# Fitting a minibinder to a DUF2299 protein

A surface that mixes greasy side chains, backbone polar groups and charges of both signs poses an awkward problem. Covering the nonpolar parts is favorable, but any polar group buried along with them loses its water and needs a new partner. The target here, a DUF2299 domain-containing protein from Nitrososphaerota, presented such a site across several strands, a helix and neighboring loops.

Target sequence: MSRLRDNVERWLIHENYDFKQGKSEDATFKIIISNSDGLGNDTEVFEPKDQENILVVGIKIDMKTKQLIRFRELNETEQENFKKKVDDFCYSVKAIGKFLDEDGKKKVGVYIVLDKPEQLNQPSFFKALEEIIEMSEKTNRFLIKTF

Starting minibinder, 72 residues: EIRVPLYSSSSSRPEPVEVVRVPEDADPRDVRARLRRIAREELSEEDLRYALLSFLFEAGFFVFSLSSFLSR

Every structure and binding effect below was computed by a predictive model rather than measured. Each candidate was made from, and compared with, the best design so far, called the baseline. All changes were in the binder.

## 1. Arg49→Glu

Arg49→Glu was predicted to weaken binding greatly. From the binder's second helix, arginine had formed a salt bridge with target Asp115. With glutamate, the binder could not be placed reliably, plausibly because attraction had become repulsion between carboxylates. The starting design remained the baseline.

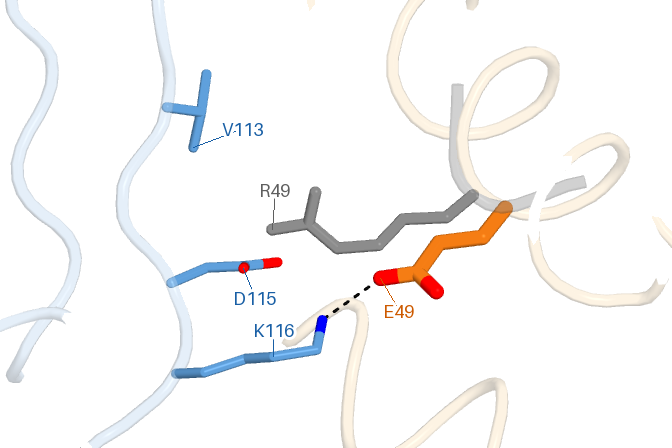
Arg49→Glu, with the old side chain gray, the new one orange, and target Val113, Asp115 and Lys116 blue. In every panel, a dashed line is a polar contact in that particular model; the text counts only contacts that most of the models share.

## 2. Ser65→Asn + Leu66→Val

Ser65→Asn + Leu66→Val left predicted binding about the same and was not kept. Loop position 65 only grazed the target with either residue. In the third helix, valine preserved leucine's packing against target Gln51 and Ile54 and its backbone hydrogen bond to Gln51. A smaller aliphatic group apparently sufficed, although binder Phe57 lost its packing against target Val113.

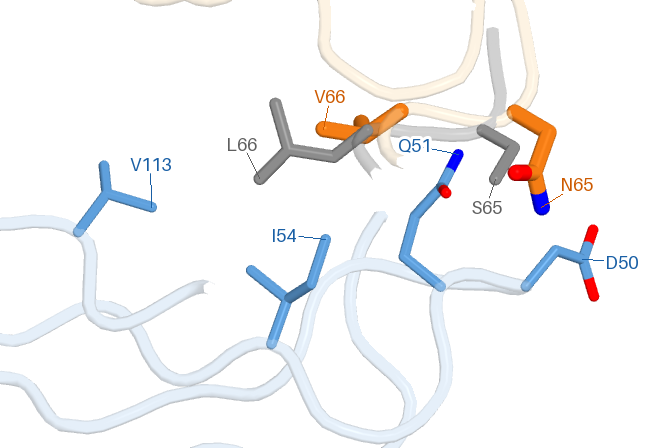
Ser65→Asn + Leu66→Val, with target Asp50, Gln51, Ile54 and Val113.

## 3. Ser54→Trp + Glu58→His

Ser54→Trp + Glu58→His was predicted to improve binding and became the baseline. Both positions lay in the second helix. Tryptophan packed against target Ile96, which serine had scarcely reached. Histidine kept glutamate's packing against target Lys98 and added a hydrogen bond to the backbone of Gly97.

Covering nonpolar surface and satisfying a backbone group probably outweighed the losses: binder Arg3's salt bridge to target Asp87 and binder Tyr50's packing against target Ala95. Neither change could be credited alone.

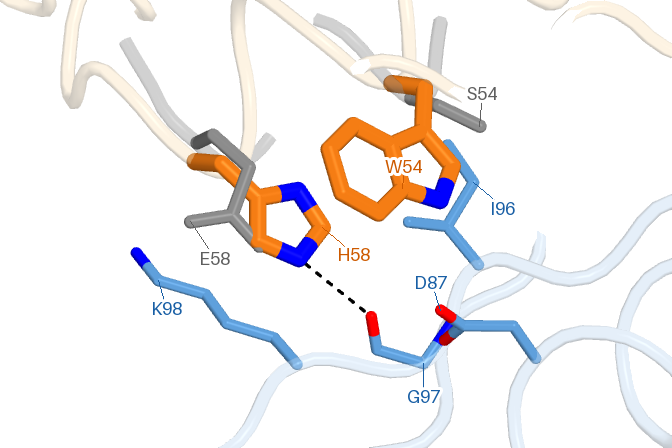
Ser54→Trp + Glu58→His, with target Asp87, Ile96, Gly97 and Lys98.

## 4. His58→Asn

His58→Asn badly underperformed the new baseline in silico. Histidine had hydrogen-bonded to target Gly97 and rested against Lys98, whereas asparagine yielded no dependable complex. Asparagine can also form hydrogen bonds, but it may have lacked the reach that let both histidine and glutamate meet the lysine.

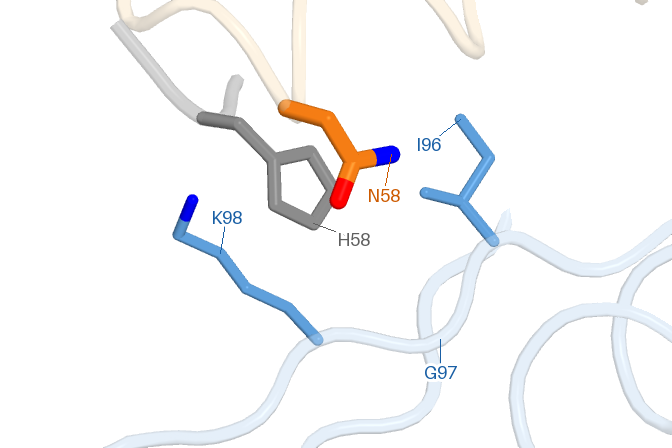
His58→Asn, with target Ile96, Gly97 and Lys98.

## 5. Tyr7→Trp + Glu15→Asp

Tyr7→Trp + Glu15→Asp was expected to reduce affinity sharply. Of these loop residues, Tyr7 had hydrogen-bonded to target Asp88 and packed against Tyr91, while Glu15 had only brushed Asp88. The candidate's placement was uncertain. Exchanging the phenol for a bulkier ring without a hydroxyl seemed the likelier cause, but was not tested alone.

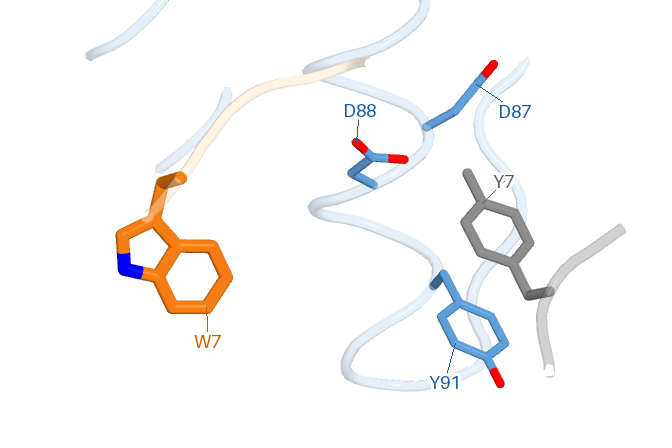
Tyr7→Trp, overlaid on the earlier design's pose, with target Asp87, Asp88 and Tyr91.

## 6. Ser8→Met + Val63→Leu

Ser8→Met + Val63→Leu was predicted to impair binding severely. Both original loop residues had made only glancing contact, Ser8 with target Tyr91 and Val63 with target Lys49, Asp50 and Gln51. No convincing bound arrangement emerged with the larger side chains, and such light contacts did not explain why.

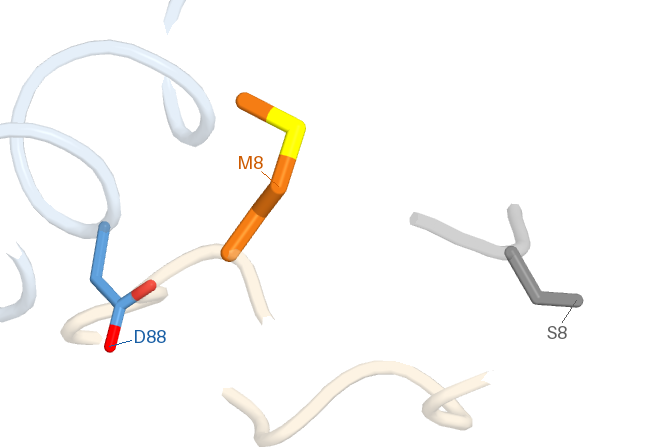
Ser8→Met, overlaid on the earlier design's pose, with target Asp88.

## 7. Tyr50→Ile + Leu66→His

With Tyr50→Ile + Leu66→His, binding was predicted to weaken greatly. Tyr50, in the second helix, had lain against target Tyr91, Lys94 and Ile96 and hydrogen-bonded to the Ala95 backbone. Leu66 had covered target Gln51 and Ile54. The binder now lacked a trustworthy placement. Isoleucine offered neither ring nor hydroxyl, and histidine brought polarity to an aliphatic contact, so either could have been responsible.

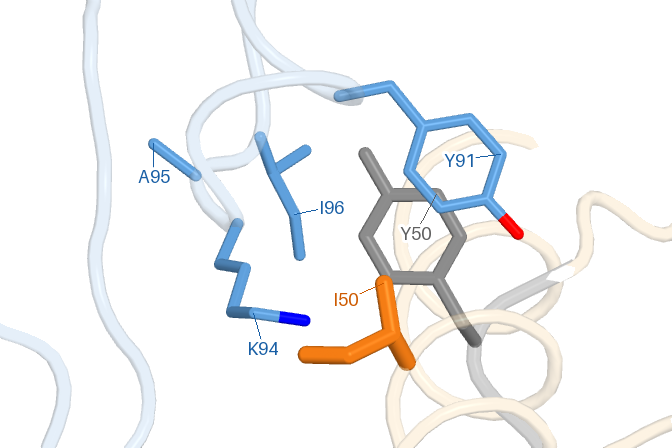
Tyr50→Ile, with target Tyr91, Lys94, Ala95 and Ile96.

## 8. Tyr7→Phe + Leu66→Phe

Tyr7→Phe + Leu66→Phe underperformed by a wide margin in silico, giving no reliable complex. At position 7, phenylalanine retained a ring but lacked the hydroxyl suited to bonding with target Asp88. At position 66, it put a broad, rigid group where leucine had fitted against target Ile54. A lost hydrogen bond and crowding were both plausible causes.

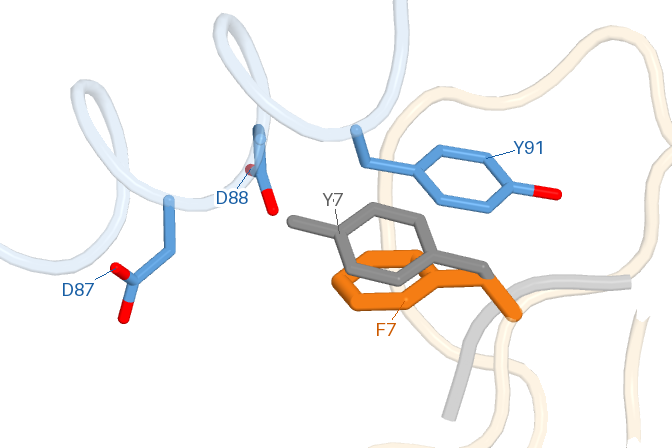
Tyr7→Phe, with target Asp87, Asp88 and Tyr91.

## 9. Ser67→Tyr + Leu70→Tyr

Ser67→Tyr + Leu70→Tyr was expected to reduce affinity steeply. These third-helix positions had merely skimmed target Gln51 and Asp115, respectively, and with tyrosines the binding geometry became uncertain. The rings may have been too bulky, though the old contacts offered no firm explanation.

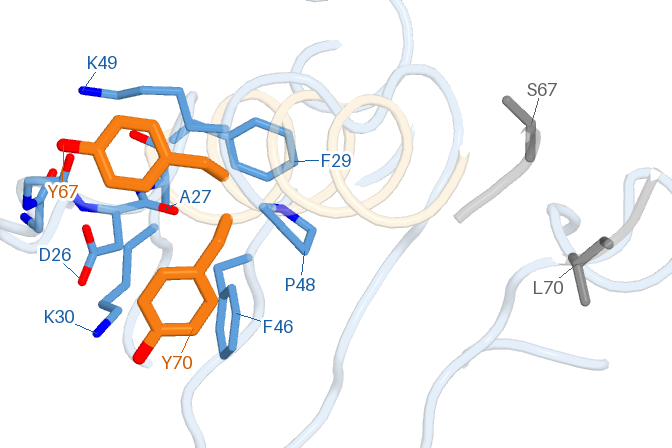
Ser67→Tyr + Leu70→Tyr, overlaid on the earlier design's pose, with target residues including Asp26, Phe29, Phe46 and Pro48.

## 10. Phe64→Glu

Phe64→Glu was predicted to strengthen binding and was carried forward. In this loop, phenylalanine's backbone had hydrogen-bonded to target Gln51, whereas glutamate made no persistent contact. Binder Phe62 also stopped packing against target Pro48. These losses did not account for the gain; possibly a charged side chain was better suited to a position left facing water.

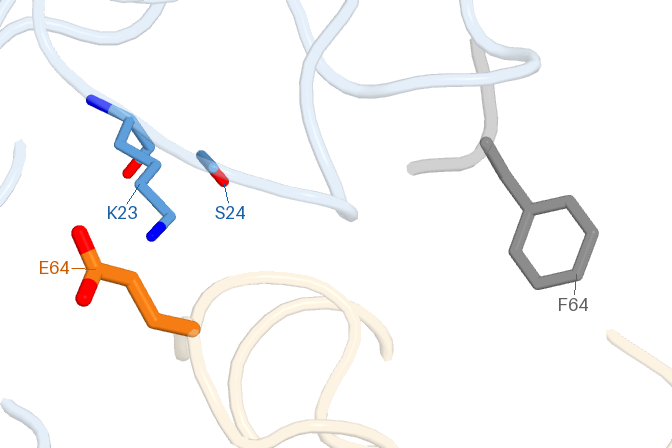
Phe64→Glu, with the old binder overlaid on the new pose, and target Lys23 and Ser24.

## 11. Ser12→Pro + Val19→Ile

Ser12→Pro + Val19→Ile outperformed the baseline in silico and replaced it. Neither loop position 12 nor position 19, in the second strand, engaged the target consistently before or after. Elsewhere, binder Leu53 gained packing against target Ile96, and binder Ser67 gained a hydrogen bond to the backbone of target Asp115. Proline restricts a backbone and isoleucine adds nonpolar bulk, so the pair may have acted through the binder's own fold.

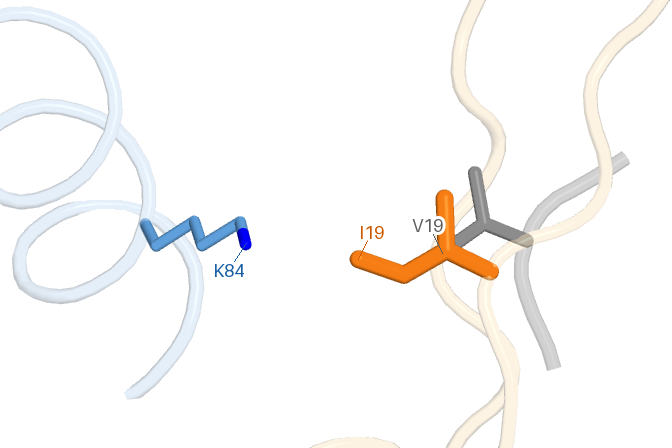
Val19→Ile, with target Lys84.

## 12. Glu18→Ala + Arg34→Glu

Glu18→Ala + Arg34→Glu was predicted to impair binding. These positions, in the second strand and first helix, had no lasting target contact in either design. Yet binder Phe61 lost its hold on target Pro48 and Gln51, and binder Ser67 its bond to target Asp115. New contacts from binder Phe57 to target Lys98 and binder Phe62 to target Gln51 apparently did not compensate for these indirect losses.

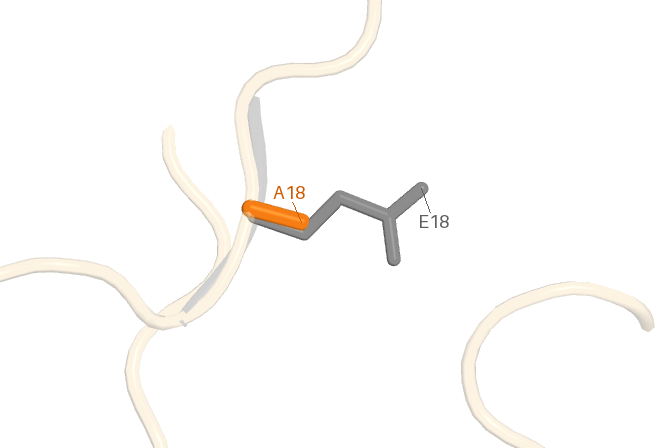
Glu18→Ala, with no target residue near enough to draw.

## 13. Leu53→Val + Glu64→Arg

Leu53→Val + Glu64→Arg underperformed in silico. From the second helix, leucine had spanned target Ile96 and Val113, but the shorter valine reached only Val113. Arginine lost glutamate's faint contact with target Asp50 and Gln51. The binder shifted, giving up Tyr50's packing against target Lys94 and the backbone bonds from its Phe61 and Val63 to target Gln51. Reduced nonpolar coverage was a reasonable explanation, though the charge reversal could have contributed.

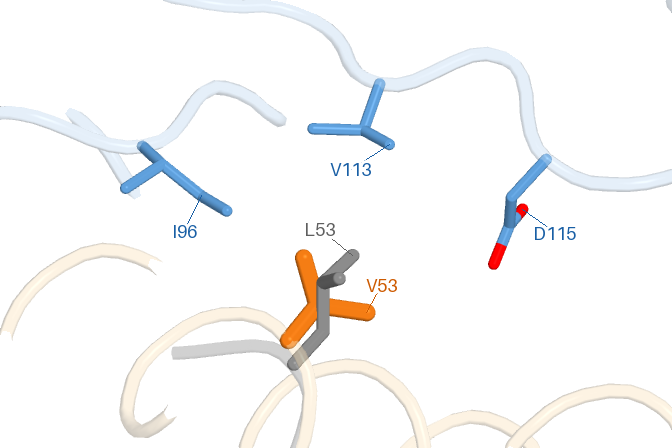
Leu53→Val, with target Ile96, Val113 and Asp115.

## 14. Tyr50→Val

On its own, Tyr50→Val was predicted to weaken binding drastically. Tyrosine had joined packing against target Tyr91, Lys94 and Ile96 with a hydrogen bond to the Ala95 backbone, and without it no credible complex was found. Consistent with the earlier isoleucine candidate, a short branched side chain seemed unable to substitute, although the roles of ring and hydroxyl were not separated.

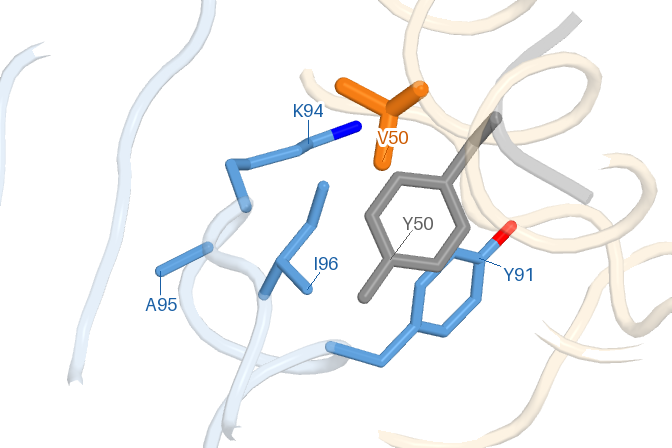
Tyr50→Val, with target Tyr91, Lys94, Ala95 and Ile96.

## 15. Glu42→Arg

Glu42→Arg was expected to reduce affinity. Neither side chain at this first-helix position held a target contact, but binder Leu53 lost its packing against target Ile96 and Val113, and binder Phe61 its backbone bond to target Gln51. Reversing the charge may have disturbed how the binder presented those residues.

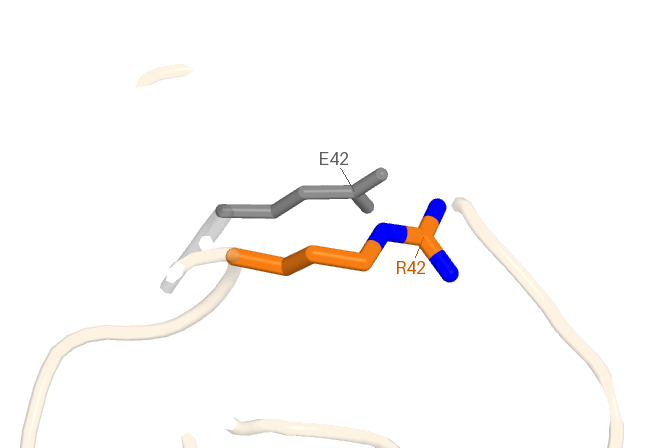
Glu42→Arg, with no target residue within drawing range.

## 16. Glu18→Ala + Arg29→Asp

For Glu18→Ala + Arg29→Asp, the prediction was weaker binding. These strand and helix positions made no sustained contact before or after, although binder Ser67 lost its hydrogen bond to target Asp115. Both candidates containing Ala18 had now fallen short, but each also replaced a first-helix arginine with an acid, leaving the cause unresolved.

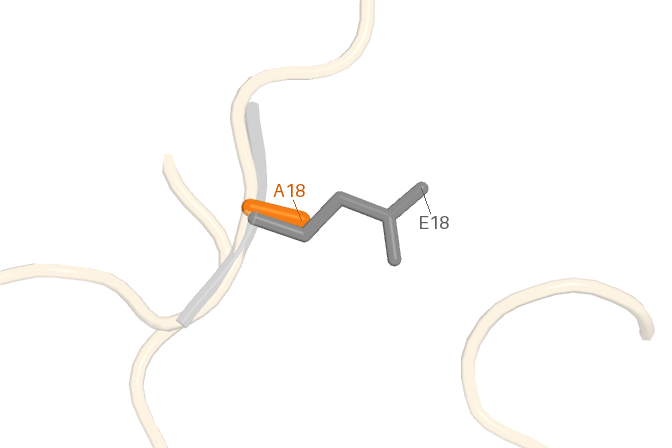
Glu18→Ala, with no target residue close enough to show.

## 17. Leu53→Ser + Glu64→Pro

Leu53→Ser + Glu64→Pro was predicted to impair binding heavily. Where leucine had packed against target Ile96 and Val113, serine only grazed Ile96 and Asp115. The binder moved, and position 64 brushed target Asp26 instead of Asp50 and Gln51. Binder Tyr50, Trp54 and Val63 lost contacts with target Lys94, Ile96 and Gln51, respectively, while binder Phe57 gained a backbone bond to target Lys98. Small, polar serine probably suited the greasy patch poorly, and proline may also have distorted the loop.

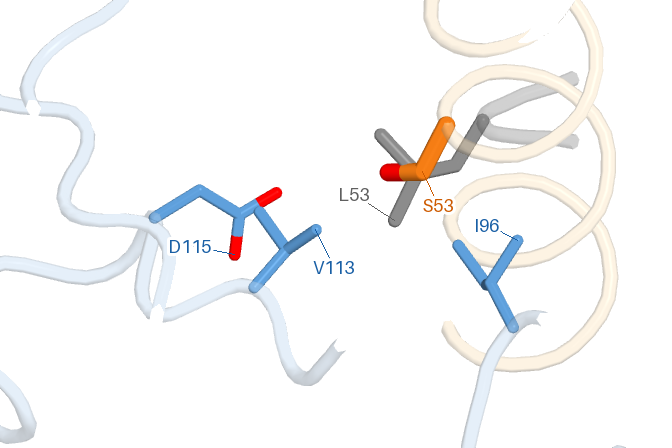
Leu53→Ser, with target Ile96, Val113 and Asp115.

## The resulting design

Candidate 11 was the best overall and far outperformed the starting design in silico, with a confidently modelled interface. It carried Ser12→Pro + Val19→Ile + Ser54→Trp + Glu58→His + Phe64→Glu.

Final sequence: EIRVPLYSSSSPRPEPVEIVRVPEDADPRDVRARLRRIAREELSEEDLRYALLWFLFHAGFFVESLSSFLSR

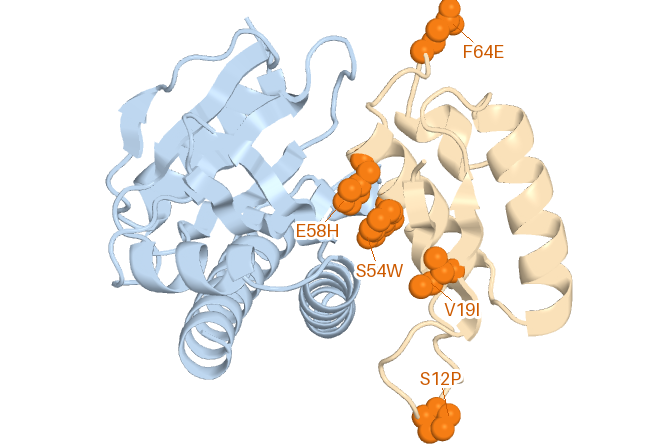
The final complex, with the target pale blue, the binder pale orange, and side chains differing from the start as orange spheres.

## What this target wanted from a binder

The predictions favored a second helix that covered target Ile96 and Val113 with large hydrophobic side chains: binder Leu53, Trp54 and Phe57, the last never varied. Flanking them, binder Tyr50 and His58 combined packing with hydrogen bonds to the target backbone, and binder Arg49 supplied a positive charge for target Asp115.

Farther out, the favored design paired binder Tyr7 with target Asp88 and Tyr91, and binder Arg3 with target Glu80. The binder backbone at 61, 63 and 66 held target Gln51, and either leucine or valine at 66 served against target Ile54. Glutamate was preferred to phenylalanine at binder position 64, and Pro12 with Ile19 helped without steady target contact.

The predictions argued against an acid at binder position 49, valine at 50 and asparagine at 58. Less conclusively, because the changes came in pairs, they disfavored shrinking Leu53, replacing Tyr7, putting rings at 66 and enlarging residues at the rim. Every candidate that reversed a first-helix charge also underperformed, so positions away from the interface could not be assumed free to change.